Scientist: The target is an Immunity protein 63 domain-containing protein from Paenibacillus: MKNKNYYELFPGVLTKGYSNAESVYIEDDLFVFLRPAIKNGYEPFESFNRFEIPKENWVQIISGFVIIREYLYNHQTTELAEYIQPHFKTQTESFLKKYLKNRVLIDEIINDLITWIEEQLITNECITLIGL

The starting binder is an antibody Fv: VH: DVQLKQSGPGLVQPSQSLSITCTVSGFLLMLKNIHWVRQSPGKGLEWLGVILLNGNRLYNAAFISRLTISKDNSKSQVFFKMNSLQANDTGIYYCGRDKGFVYLDYWGQGTSVTVSS VL: DIQMTQTTSSLSASLGDRVTISCRASQDVFERLNWYQQKPDGTVKLLIYYASKLQSGVPSRFSGSGSGTDYSLTISNLEQEDIATYFCQQSRSSPWTFGGGTKLEIK

Where does it sit?

Colleague: On a mostly helical surface mixing hydrophobic and charged residues. H: and L: mark the antibody's heavy and light chains, each numbered sequentially; unprefixed residues are the target's. All structures and binding outcomes here are computed, not measured.

Scientist: The first trial changes H:methionine 30 to glutamate, H:leucine 53 to phenylalanine and L:tyrosine 49 to phenylalanine. H:Met30 rests against Lys55, Glu56 and Val59, H:Leu53 against Val59 and Ile62, and L:Tyr49 grazes Glu108. Would these be worth keeping?

Colleague: No, predicted binding declines, and no reliable pose emerges. Glutamate might repel Glu56, or phenylalanine crowd Val59, but the effects can't be separated.

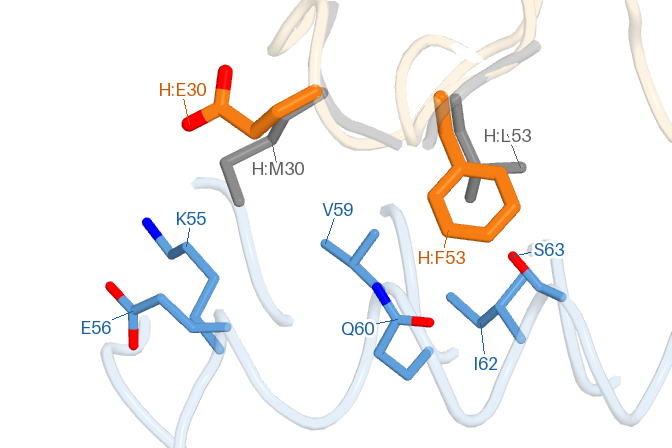
H:Met30 to glutamate and H:Leu53 to phenylalanine, overlaid on the earlier pose near Lys55, Glu56, Val59 and Ile62, with old side chains gray, new ones orange and target residues blue. Throughout, dashed lines are the polar contacts of just the one model drawn; the description keeps to bonds found in a majority of the models.

Scientist: Take H:lysine 32 to valine with H:phenylalanine 101 to arginine. The lysine forms a salt bridge with Glu118; the phenylalanine brushes Val66 and Arg69. Is that likely stickier?

Colleague: No, likely less sticky, with its placement uncertain. Valine cannot form that bridge, and arginine may repel Arg69.

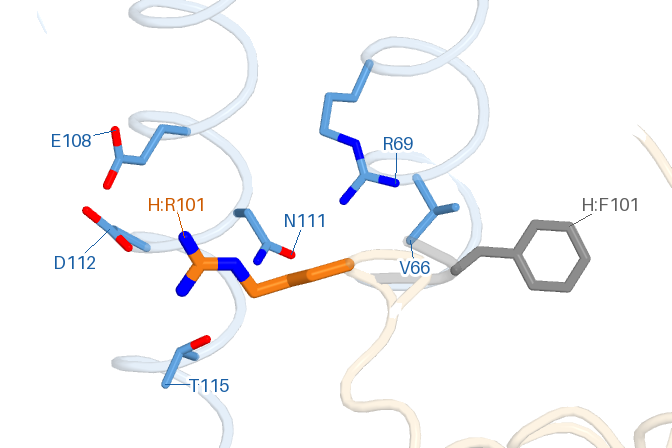
H:Phe101 to arginine, overlaid on the earlier pose near Val66 and Arg69.

Scientist: Should H:tyrosine 103 to leucine with L:tyrosine 49 to lysine count as a gain? The tyrosines only skim Asn111 and Glu108, respectively.

Colleague: No, it loses predicted binding and has no dependable pose. Such light contacts don't explain why.

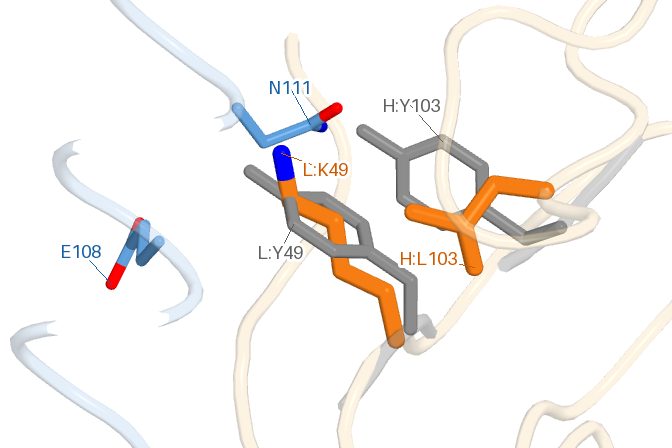
L:Tyr49 to lysine and H:Tyr103 to leucine, overlaid on the earlier pose near Glu108 and Asn111.

Scientist: H:Gly100's backbone hydrogen-bonds to Arg69, while L:Tyr50 lies against Asp107 and hydrogen-bonds to it. Would H:glycine 100 to aspartate with L:tyrosine 50 to valine be worth adopting?

Colleague: No, modelled binding falls, and the docking is unresolved. Aspartate may fit poorly despite the nearby arginine, or valine may be an unsuitable neighbour for Asp107.

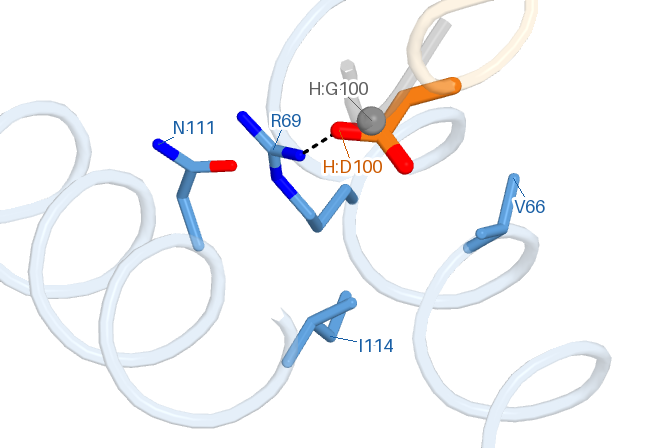
H:Gly100 to aspartate, with Val66, Arg69 and Asn111.

Scientist: What about H:phenylalanine 101 to glycine alone, at the position brushing Val66 and Arg69? Likely stickier?

Colleague: Yes, likely stickier, and it becomes the incumbent. Glycine makes only faint contact with Arg69. The ring apparently contributes little, and removing it may let CDR-H3 settle more comfortably.

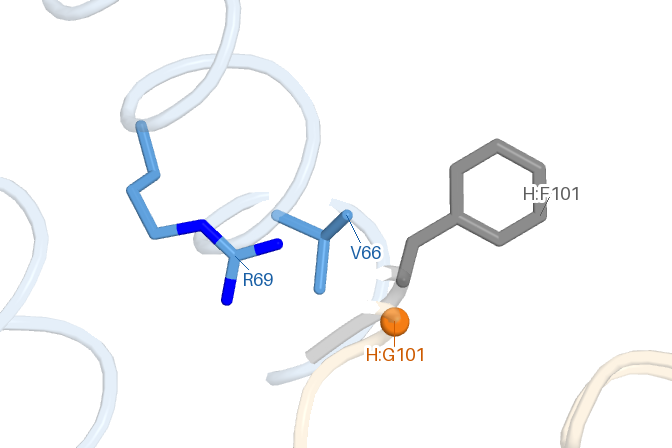
H:Phe101 to glycine, with Val66 and Arg69.

Scientist: In that incumbent, H:Asn54 hydrogen-bonds to Ser63. L:Phe30 contacts Tyr73 and Arg103, with a backbone hydrogen bond to Tyr73. Is H:asparagine 54 to aspartate with L:phenylalanine 30 to leucine a gain?

Colleague: Yes, a large predicted gain, and both mutations carry forward. Leucine keeps the ring's contacts, while aspartate only grazes Val59 and Ser63. L:Tyr50 gains Val104, but L:Val29's backbone bond and L:Arg92's packing with Tyr73 disappear. Leucine may fit more easily, though these contacts hardly explain the gain's size.

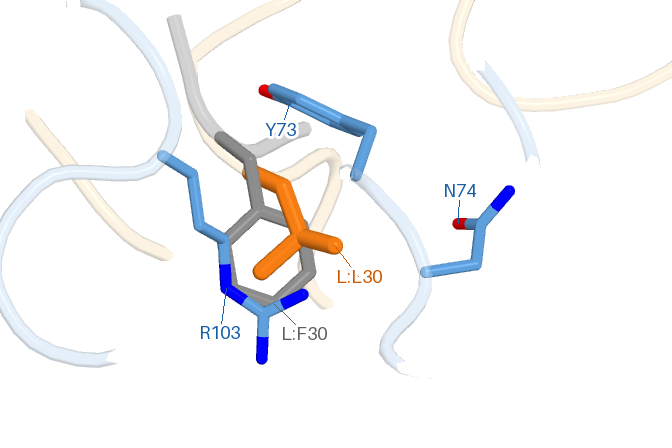
L:Phe30 to leucine, with Tyr73, Asn74 and Arg103.

Scientist: Consider H:leucine 53 to arginine with L:tyrosine 50 to leucine. H:Leu53 covers Val59 and Ile62; L:Tyr50 touches Val104 and bonds to Asp107. Worth keeping?

Colleague: No, predicted binding drops sharply, leaving no trustworthy pose. Arginine would bring charge onto a hydrophobic patch, and leucine offers Asp107 no polar partner. Either could matter.

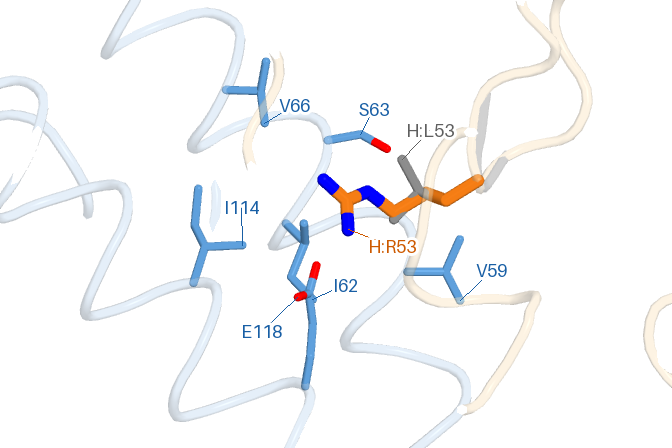
H:Leu53 to arginine, overlaid on the earlier pose near Val59, Ile62 and Glu118.

Scientist: Now H:phenylalanine 27 to leucine, H:glycine 100 to alanine and L:arginine 32 to isoleucine. H:Phe27 grazes Ile122, and H:Gly100's backbone bonds to Arg69 and Asn111. L:Arg32 forms salt bridges with Glu70 and Asp107 and leans on Tyr73, close to the like-charged Arg69. Likely stickier?

Colleague: No, likely far less sticky, with no clear docking. Losing the arginine's salt bridges is a plausible cause, though it isn't isolated.

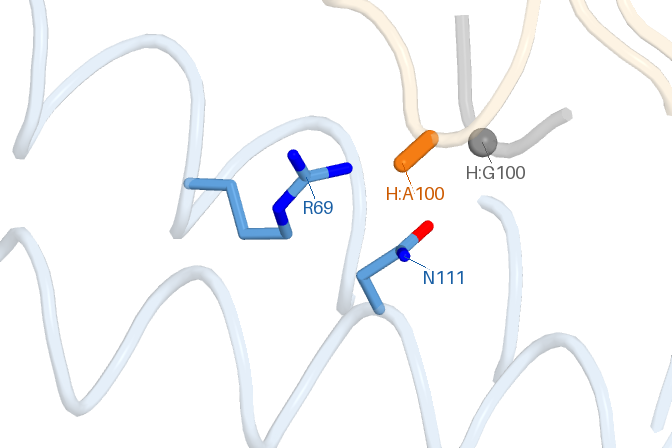
H:Gly100 to alanine, with Arg69 and Asn111.

Scientist: H:Leu28 nestles against Lys55, Leu121 and Ile122. Does H:leucine 28 to tyrosine gain binding?

Colleague: No, the predicted loss is large. Tyrosine reaches the same residues, but H:Met30 trades Lys55 for Val59, L:Tyr50 leaves Val104, and L:Arg92 regains Tyr73. The bulkier ring may nudge the whole antibody into a poorer fit.

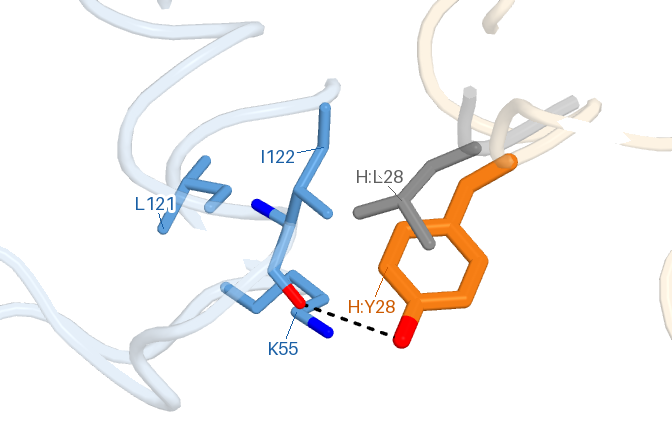
H:Leu28 to tyrosine, with Lys55, Leu121 and Ile122.

Scientist: Another trial combines H:glycine 100 to alanine, L:tyrosine 50 to asparagine and L:proline 95 to serine. The glycine bonds to Arg69 and Asn111, the tyrosine engages Val104 and Asp107, and the proline has no steady target contact. Worth adopting?

Colleague: Yes, predicted binding improves, making this the incumbent. Alanine keeps only the Arg69 bond, asparagine just brushes Asp107, and serine stays clear of the target. L:Leu30 now lies against Asn74 and His75, and L:Glu31 exchanges Val104 for a salt bridge with Arg103. That rearrangement may help, though no single mutation earns the credit. Evidently the tyrosine's hydrogen bond is dispensable here, and alanine alone is unlikely to explain the earlier triple mutation's loss.

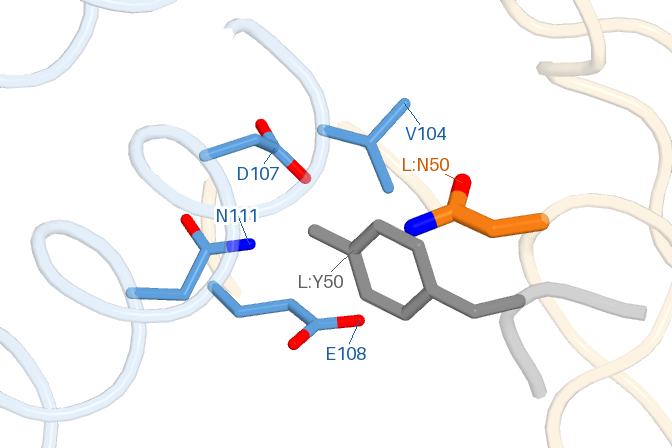
L:Tyr50 to asparagine, with Val104, Asp107, Glu108 and Asn111.

Scientist: H:Leu31 sits against Val59, Glu118 and Leu121, and H:Lys32 pairs with Glu118. Is H:leucine 31 to phenylalanine with H:lysine 32 to valine likely stickier?

Colleague: No, likely much less sticky, and its position is indeterminate. The ring may be too large, and valine again removes the charge facing Glu118.

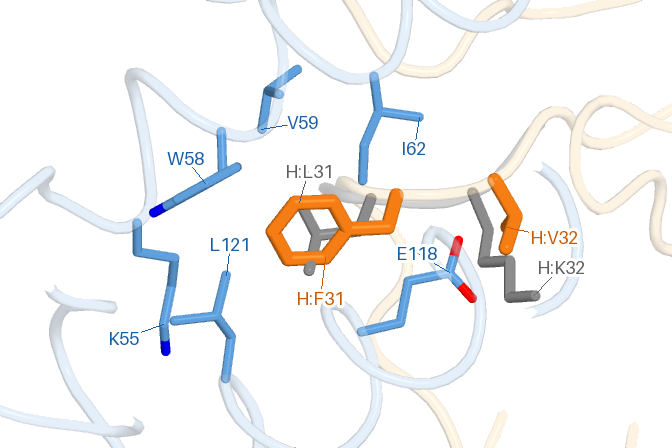
H:Leu31 to phenylalanine and H:Lys32 to valine, with Val59, Glu118 and Leu121.

Scientist: Would L:leucine 30 to phenylalanine with L:glutamate 31 to glutamine be a gain? The leucine touches Asn74 and His75 and bonds to Tyr73 through its backbone; the glutamate pairs with Arg103.

Colleague: No, it loses heavily in the predictions, with no credible pose. Glutamine lacks the charge for Arg103, and the restored ring may fit less well, consistent with the earlier gain involving leucine.

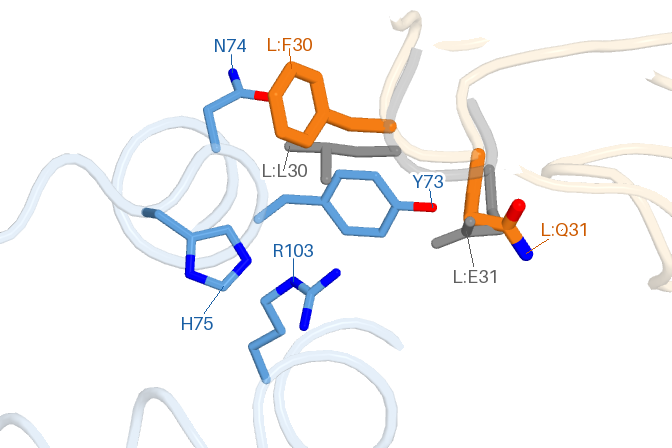
L:Leu30 to phenylalanine and L:Glu31 to glutamine, with Tyr73, Asn74, His75 and Arg103.

Scientist: And H:leucine 31 to tryptophan alone, against Val59, Glu118 and Leu121? Worth keeping?

Colleague: No, modelled binding declines steeply, and no firm placement results. Together with the phenylalanine trial, this suggests too little room for an aromatic ring.

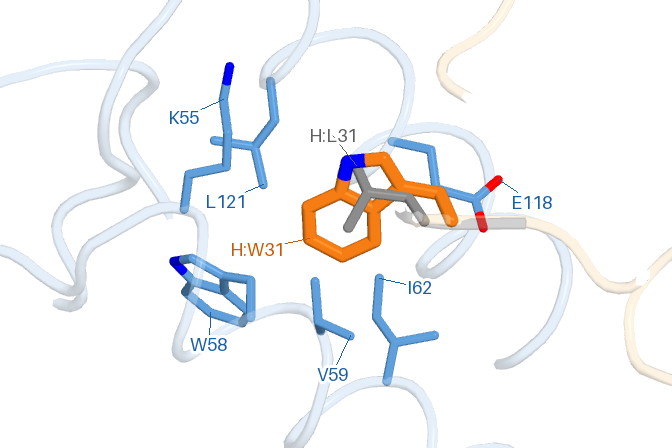
H:Leu31 to tryptophan, with Trp58, Val59, Glu118 and Leu121.

Scientist: Is H:phenylalanine 27 to valine with H:leucine 28 to valine likely stickier? The phenylalanine skims Ile122; the leucine meets Lys55, Leu121 and Ile122.

Colleague: No, likely far less sticky, with the pose in doubt. Valine may be too short at H:28, where tyrosine seems too bulky, or H:Phe27 may support the loop.

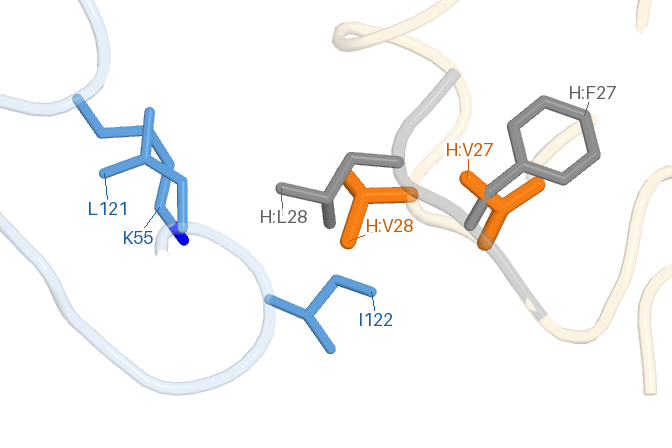
H:Phe27 and H:Leu28 each to valine, overlaid on the earlier pose near Lys55, Leu121 and Ile122.

Scientist: Which design is best overall?

Colleague: The incumbent carrying H:Asp54, H:Ala100, H:Gly101, L:Leu30, L:Asn50 and L:Ser95. It has a confidently modelled interface and is predicted to bind far better than the start: VH: DVQLKQSGPGLVQPSQSLSITCTVSGFLLMLKNIHWVRQSPGKGLEWLGVILLDGNRLYNAAFISRLTISKDNSKSQVFFKMNSLQANDTGIYYCGRDKAGVYLDYWGQGTSVTVSS VL: DIQMTQTTSSLSASLGDRVTISCRASQDVLERLNWYQQKPDGTVKLLIYNASKLQSGVPSRFSGSGSGTDYSLTISNLEQEDIATYFCQQSRSSSWTFGGGTKLEIK

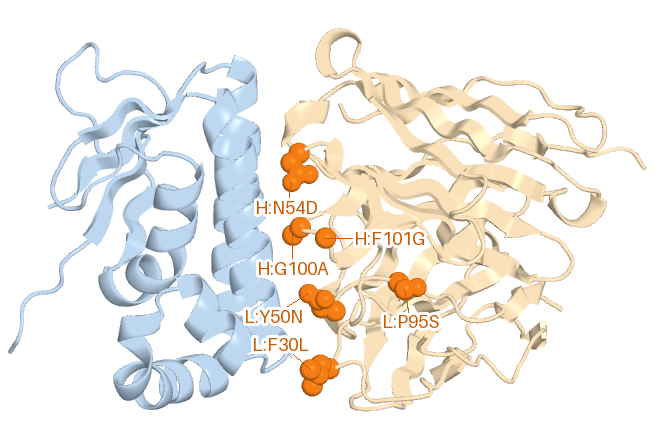
The final complex, with the target pale blue, the binder pale orange and side chains differing from the start as orange spheres.

Scientist: So what does this target want?

Colleague: The predictions favor medium-sized aliphatic side chains on the patch around Val59, Ile62, Leu121 and Ile122: leucines at H:28, H:31 and H:53, with H:Met30 alongside. They favor matched charges too: H:Lys32 with Glu118, L:Glu31 with Arg103, L:Arg32 with Glu70 and Asp107, and L:Lys53 with Glu108. H:Lys99 rests on Thr115, L:Arg92 hydrogen-bonds to Asn74, and the backbones of H:Ala100 and L:Leu30 hold Arg69 and Tyr73.

Small residues appear to suit H:100 and H:101, and a polar one L:50. The clearest things to avoid are tyrosine at H:28 and tryptophan at H:31. Breaking salt bridges or putting charge on the hydrophobic patch also looks unfavorable, though that evidence comes only from combined mutations.